The target is a nuclear transport factor 2 family protein from Oceanospirillales, and the binder is a nanobody; residues are numbered sequentially along each chain.

Target sequence: MTSIENAVNNLQVLCRAGNVDKLQAECFTPQAMICGEGAPGIASGEATIREVLGYVLEATPNLSISITQAQEITPSVVSTWLQWSCPSDEGPIEFRSLAVWKKVDETWKIVSDMYGLGRF

Starting nanobody: QVQLVESGGGLVQAGGSLRLSCAASGSISSLSRTGWYRQAPGKQRELVAAIFSTGRKKYADSVKGRFTISRDNAKNTVYLQMNSLKPGDTAVYYCNLDQLGVGGSEDYWGQGTQVTVSS

Every structure and every binding effect described here is a computer prediction, not a laboratory measurement.

### Trial 1: positions 28 and 100

The baseline here was the starting design. The variant carried two substitutions, I to E at position 28 and L to D at position 100, and its binding was predicted to be weaker than the baseline's. In the baseline, L100, in the third binding loop (CDR3), lay against E51 and V52 on a target helix. D100 gave up that packing for a hydrogen bond to the target's Y115, and the whole binder shifted. I28, in CDR1, had only grazed the target's G38, and E28 held no steady contact. A likely reason for the loss is charge: D100 put a negative group where leucine had sat beside the negative E51. The starting design remained the baseline.

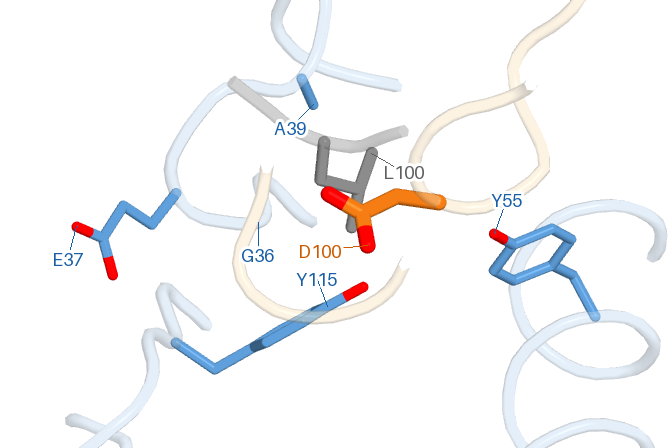
L to D at position 100, with the old binder laid onto the new pose: old side chain gray, new one orange, and target residues G36, E37, A39, Y55 and Y115 blue. Here and below, any dashes link polar atoms that lie close in one sampled model; the discussion ignores those that don't recur across predictions.

### Trial 2: positions 28, 52, 54 and 105

With I to Y at position 28, F to T at 52, T to H at 54 and S to A at 105, binding was predicted to come out far weaker than for the baseline. In the baseline, the CDR2 residue F52 lay across the target's Y55, E58 and A59, T54 rested on T60, and the side chain of S105 hydrogen-bonded to E51. The model could not place the new variant reliably, so its contacts cannot be read. One plausible contributor is the swap of a large aromatic ring for a small polar side chain at position 52, though four changes came together. The baseline did not change.

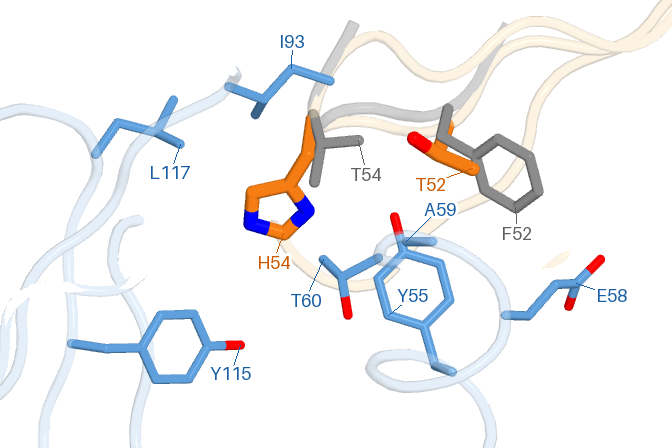
F to T at position 52 and T to H at position 54, with target residues Y55, E58, A59, T60, I93, Y115 and L117.

### Trial 3: positions 29 and 31

There was reason to expect, from the prediction, that S to I at position 29 together with L to F at position 31 made binding weaker. Both residues sit in CDR1. I29 now packed on the target's P40, which S29 had only brushed, and F31 reached V52 and Y115 as well as the Y55 that L31 already touched. Against those gains, the side chain of S30 lost its hydrogen bond to the backbone of A39, and S105 lost its bond to E51. The added apolar contact probably did not make up for the lost polar ones. The starting design stayed in place as the baseline.

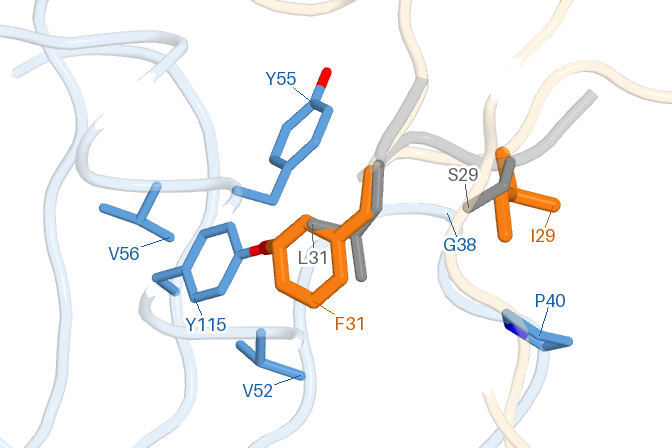
S to I at position 29 and L to F at position 31, with target residues G38, P40, V52, Y55, V56 and Y115.

### Trial 4: positions 31 and 55

L to F at position 31, now paired with G to L at position 55, seemed to diminish the predicted affinity. This time F31 kept no steady contact with the target, whereas L31 had packed on Y55. L55, in CDR2, also found no steady partner; G55 had merely come near I93. L100 gained contact with Y55, but the backbone bond between S30 and the target's G38 disappeared. The bulkier side chains may have been hard to accommodate, and the pair cannot be separated. The starting design was kept once more.

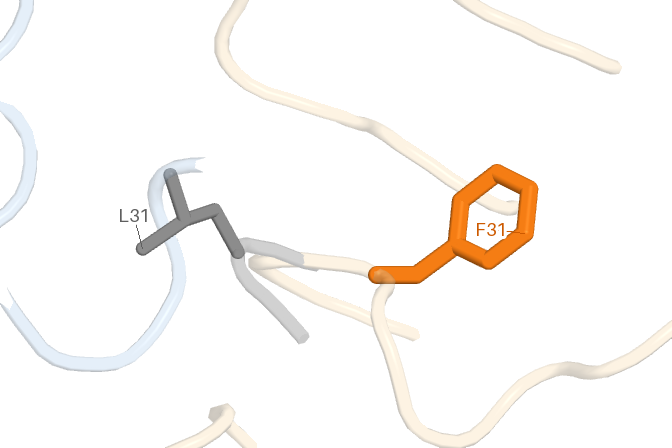
L to F at position 31, with the old binder laid onto the new pose; no target residue is close enough to be drawn.

### Trial 5: positions 54 and 102

The variant with T to V at position 54 and V to P at position 102 was classed, by prediction, as affinity-enhancing. T54 had rested on the loop residue T60. V54 turned instead to I93 and L117, two apolar residues on the target's strands. In CDR3, P102 packed on P40, which V102 had only skimmed. The side chain of R56 also gained a hydrogen bond to the backbone of A59. An apolar valine beside isoleucine and leucine is a sensible match, although the trial does not show how much each substitution contributed. Both were carried forward, and this variant became the baseline.

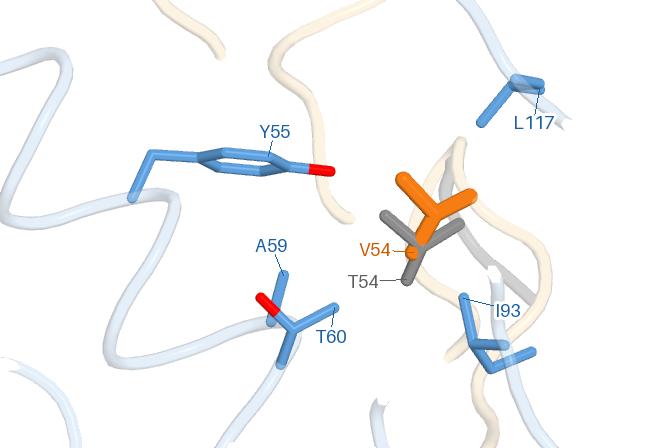
T to V at position 54, with target residues Y55, A59, T60, I93 and L117.

### Trial 6: positions 52 and 56

This was the variant with F to Y at position 52 and R to H at position 56, and its predicted binding was on par with the baseline's. Y52 kept the packing of F52 on Y55, E58 and A59, and added a hydrogen bond to E58. H56 still packed on A59 and P61 and still bonded to the backbone of A59, but lost the arginine's bond to the backbone of E58. One polar contact gained and one lost may have roughly balanced. With no predicted advantage, neither substitution was carried forward.

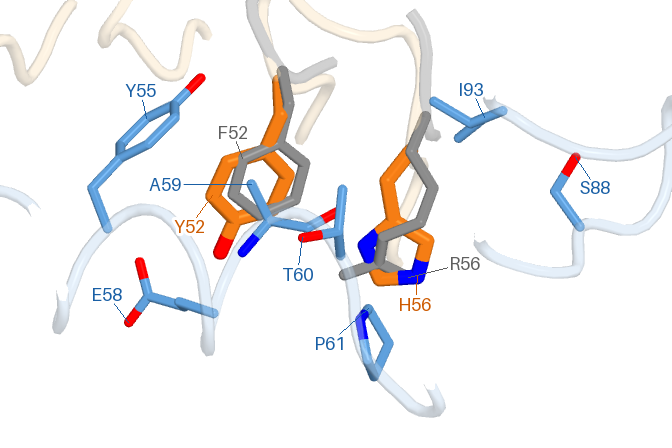
F to Y at position 52 and R to H at position 56, with target residues Y55, E58, A59, T60, P61, S88 and I93.

### Trial 7: positions 29, 32, 101 and 105

With S to G at position 29, S to L at 32, G to R at 101 and S to G at 105, binding was predicted to come out far weaker than for the baseline. The backbone of S32 had hydrogen-bonded to Y55; L32 only grazed that residue. G105 held E51 through its backbone, where S105 had used its side chain. G29 lost even the slight contact S29 had made, and R101 stayed at the edge of P40, as G101 had. S30 also lost its backbone bond with G38. Weaker polar anchoring in CDR1 is a reasonable suspect, but no single substitution can be blamed. The trial 5 variant remained the baseline.

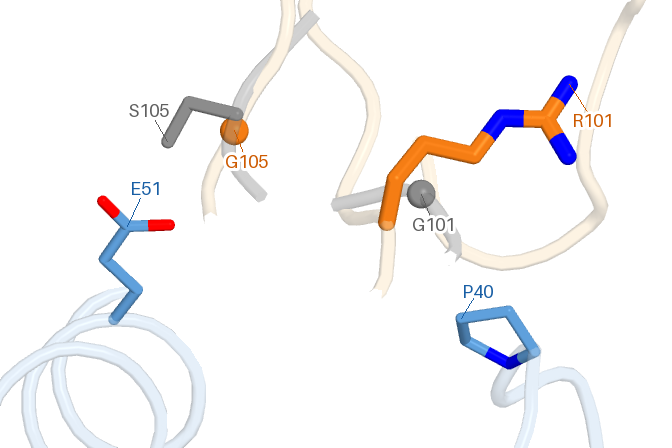
G to R at position 101 and S to G at position 105, with target residues P40 and E51.

### Trial 8: positions 29 and 53

There was reason to expect, from the prediction, that S to A at position 29 and S to T at position 53 made binding weaker. A29 sat near G38 and P40 just as S29 had, with no firm contact. In CDR2, S53 had bonded to Y55 through its side chain; T53 did so through its backbone. R33 added packing on E58. These small changes do not clearly account for the drop. The baseline was unchanged.

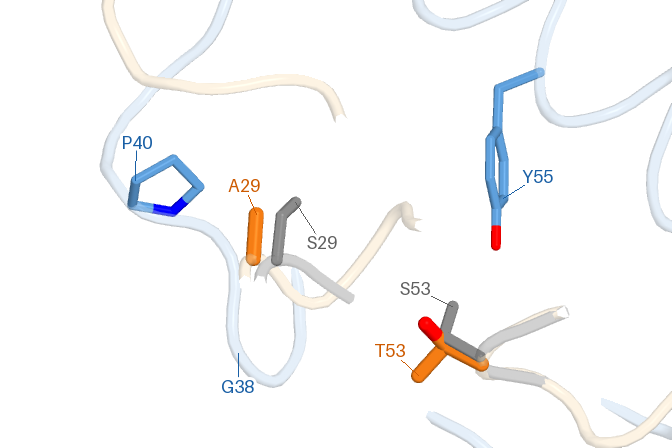
S to A at position 29 and S to T at position 53, with target residues G38, P40 and Y55.

### Trial 9: positions 32 and 53

The paired substitutions S to I at position 32 and S to M at position 53 seemed to diminish the predicted affinity. Both serines had hydrogen-bonded to Y55, S32 through its backbone and S53 through its side chain, and neither replacement held a steady contact. Elsewhere, S30 lost its bonds to E37 and G38, and P102 came away from P40. Larger apolar side chains probably suited this hydrogen-bonding spot poorly. The trial 5 variant was retained.

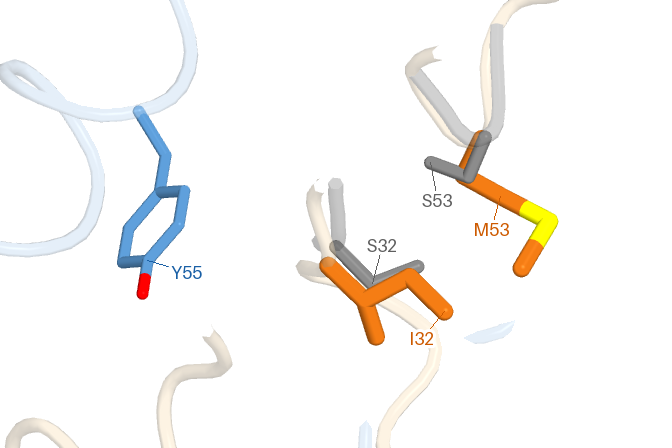
S to I at position 32 and S to M at position 53, with target residue Y55.

### Trial 10: positions 29, 30, 32 and 101

The variant with S to T at position 29, S to P at 30, S to T at 32 and G to A at 101 was classed, by prediction, as strongly affinity-reducing. S30 had been a rich polar anchor, its side chain bonding to the backbones of E37, G38 and A39 and its own backbone bonding with that of G38. P30 kept only packing on G38. T32 preserved the backbone bond to Y55, T29 made no steady contact, and A101 still skimmed P40. Proline has no side-chain hydroxyl to replace serine's, which plausibly explains part of the loss. The baseline held.

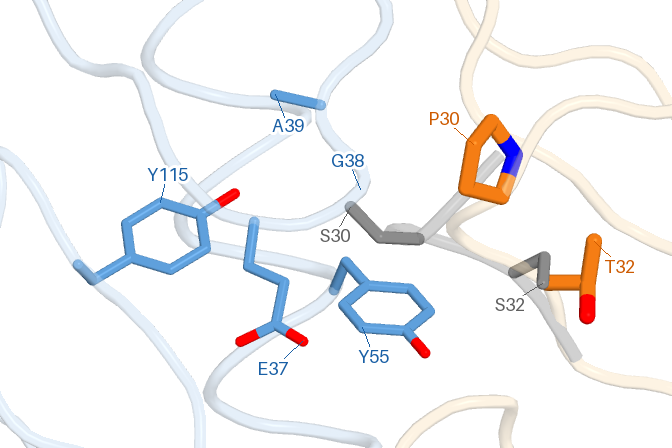
S to P at position 30 and S to T at position 32, with target residues E37, G38, A39, Y55 and Y115.

### Trial 11: positions 33, 52, 53 and 100

This was the variant with R to G at position 33, F to L at 52, S to K at 53 and L to F at 100, and its predicted binding was far weaker than the baseline's. R33, in CDR1, had formed a salt bridge with the target's E58, beside the packing of F52. The new variant had no reliable pose, so nothing can be said about its contacts. Glycine cannot supply the positive charge that faced E58, which may have contributed. The trial 5 variant stayed as the baseline.

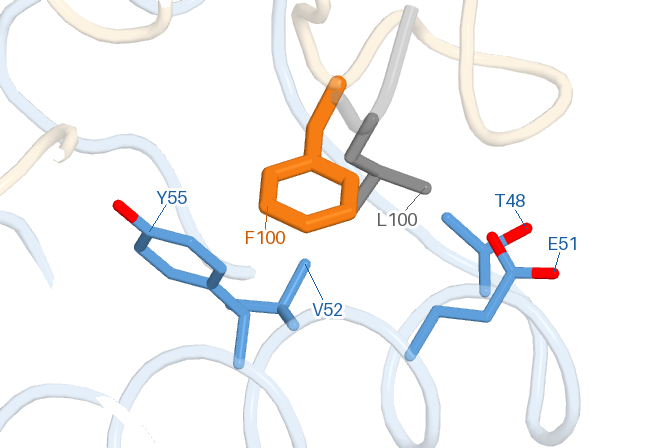
L to F at position 100, with target residues T48, E51, V52 and Y55.

### Trial 12: positions 29 and 100

With S to Y at position 29 and L to I at position 100, binding was predicted to come out stronger than for the baseline. Y29 packed on P40, where S29 had made only marginal contact. I100 kept the leucine's packing on E51 and V52 and added Y55. L31 also reached Y115, K58 formed a salt bridge with E58, and the backbone of S105 bonded to E51. There were small costs: S30 lost a side-chain bond to the backbone of G38, and V54 left L117. The larger aromatic surface of Y29 likely helped at P40, but the two substitutions were not tested apart. Both were carried forward into a new baseline.

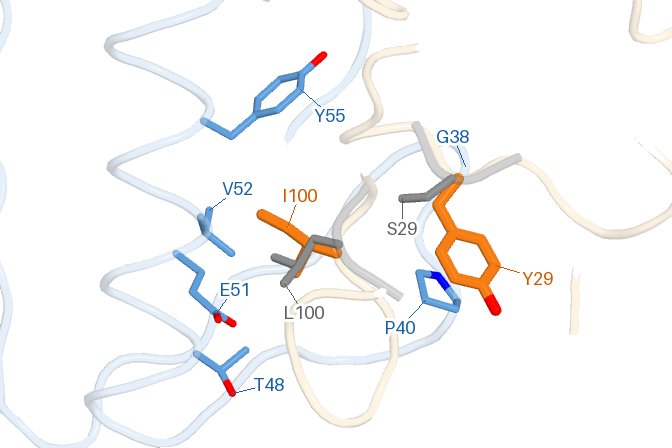
S to Y at position 29 and L to I at position 100, with target residues G38, P40, T48, E51, V52 and Y55.

### Trial 13: positions 33, 53, 105 and 107

There was reason to expect, from the prediction, that R to K at position 33, S to G at 53, S to A at 105 and D to E at 107 together made binding stronger. K33 kept the salt bridge with E58, as its matching positive charge would allow. G53 lost the serine's side-chain bond to Y55 but kept the backbone one, and A105 likewise kept its backbone bond to E51. Position 107 touched nothing steadily before or after. V54 regained L117, while S30 lost its bond to A39 and K58 its salt bridge with E58. The contacts show what was tolerated better than they show why binding improved. All four substitutions joined the baseline.

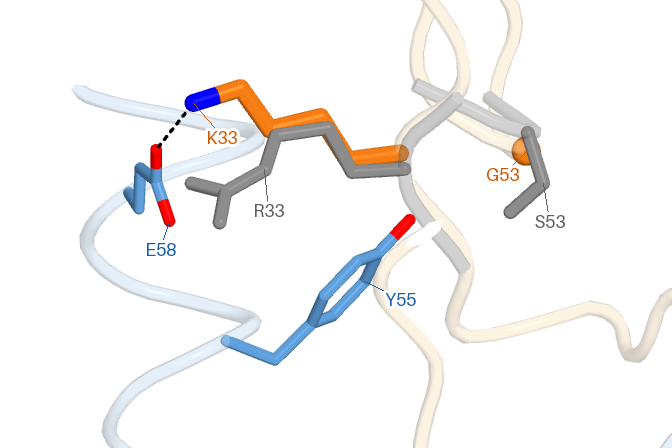
R to K at position 33 and S to G at position 53, with target residues Y55 and E58.

### Trial 14: positions 31 and 32

L to G at position 31 with S to L at position 32 seemed to diminish the predicted affinity. L31 had packed on V52, Y55 and Y115; G31 touched nothing steadily. L32 picked up V52 and Y55, but the backbone bond of S32 to Y55 was gone. S30 lost its bonds to E37 and G38, and Y29 moved from P40 to E37. Moving the leucine one position along evidently did not recreate the same contacts. The trial 13 variant remained the baseline.

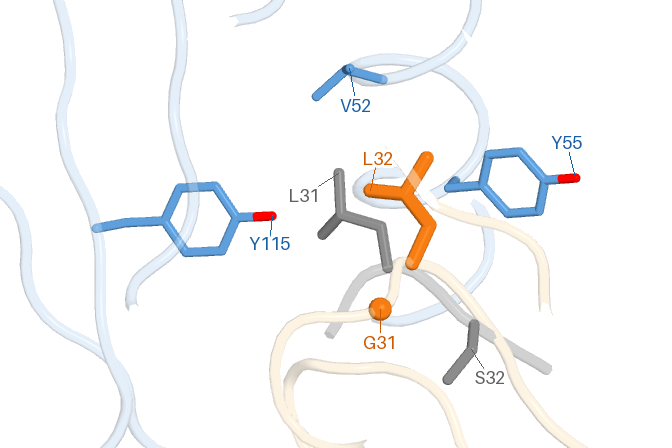
L to G at position 31 and S to L at position 32, with target residues V52, Y55 and Y115.

### Trial 15: positions 53 and 54

The variant with G to V at position 53 and V to W at position 54 was classed, by prediction, as affinity-reducing. W54 covered more of the target than V54 had, touching T60, F95, Y115 and L117, but it gave up I93. V53 only grazed Y55, losing the backbone bond G53 had made. S30 lost its bond to Y115 and R56 its bond to A59, while K58 regained its salt bridge with E58. The size of tryptophan may have disturbed these neighbors. The baseline stood.

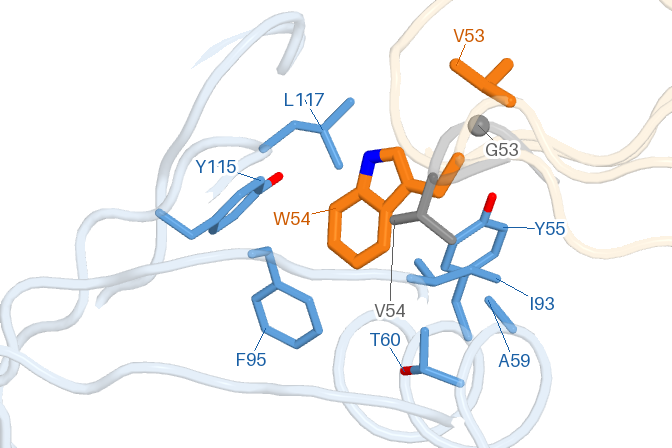
G to V at position 53 and V to W at position 54, with target residues Y55, A59, T60, I93, F95, Y115 and L117.

### Trial 16: positions 29, 30, 100 and 104

This was the variant with Y to H at position 29, S to I at 30, I to V at 100 and G to N at 104, and its predicted binding was far weaker than the baseline's. H29 left P40, packing on G36, G38 and A39 and bonding to Y115. I30 packed on E37, Y115, G116 and L117 and kept a backbone bond with E37, but lost the serine's side-chain bonds and its backbone bonds to G38 and Y55. V100 still packed on E51, adding V52 and Y55, and N104 made no steady contact. Isoleucine cannot hydrogen-bond through its side chain, a likely part of the problem at position 30. The baseline was unchanged.

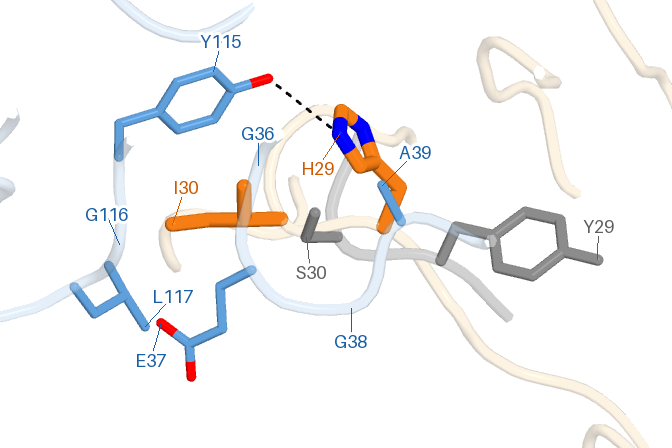
Y to H at position 29 and S to I at position 30, with target residues G36, E37, G38, A39, Y115, G116 and L117.

### The final design

The best design overall was the trial 13 variant, predicted to bind far more strongly than the starting nanobody. Relative to the start, it carries Y29, K33, G53, V54, I100, P102, A105 and E107.

Final design: QVQLVESGGGLVQAGGSLRLSCAASGSIYSLSKTGWYRQAPGKQRELVAAIFGVGRKKYADSVKGRFTISRDNAKNTVYLQMNSLKPGDTAVYYCNLDQIGPGGAEEYWGQGTQVTVSS

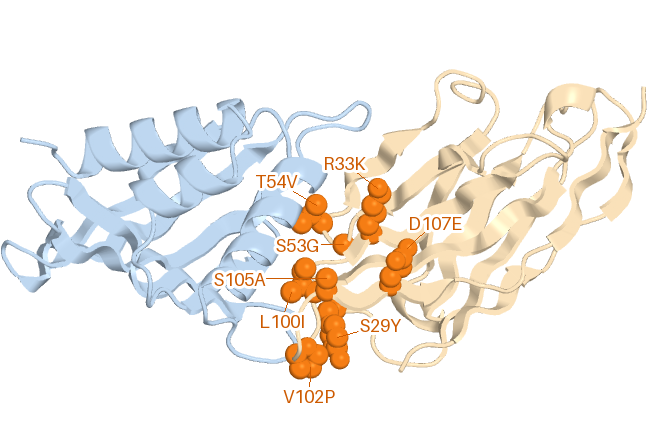
The whole final complex, with the target pale blue, the binder pale orange and the side chains that differ from the start as orange spheres.

### What this target wants from a binder

The predictions favor a CDR1 that anchors through small polar groups. S30 is best left as serine, since both variants that replaced it were predicted far weaker, though always alongside other changes. S32 also resisted every replacement tried, even threonine, which kept its backbone bond to Y55. Between them, L31 suits the apolar and aromatic patch of V52, Y55 and Y115; phenylalanine and glycine both appeared only in weaker variants. Position 29 favors tyrosine against P40, while position 33 needs a positive charge facing E58, as either arginine or lysine.

In CDR2, position 52 wants an aromatic ring over Y55, E58 and A59: tyrosine served about as well as phenylalanine, while threonine and leucine appeared only in far weaker variants. Position 53 favors a small residue, glycine or serine, over bulkier ones. Position 54 favors compact, apolar valine beside I93 and L117. K57, never varied, pairs its positive charge with the target's E90.

In CDR3, position 100 favors isoleucine against E51 and V52, and a negative charge there looks unwise. P102 suits P40. Position 105 can hold E51 through its backbone alone, but alanine appeared in both a far weaker and a stronger variant, so its value is unsettled. Overall, the predictions warn against trading CDR1's hydrogen bonds for bulk. Because every trial combined substitutions, these preferences are best treated as leads to test one at a time.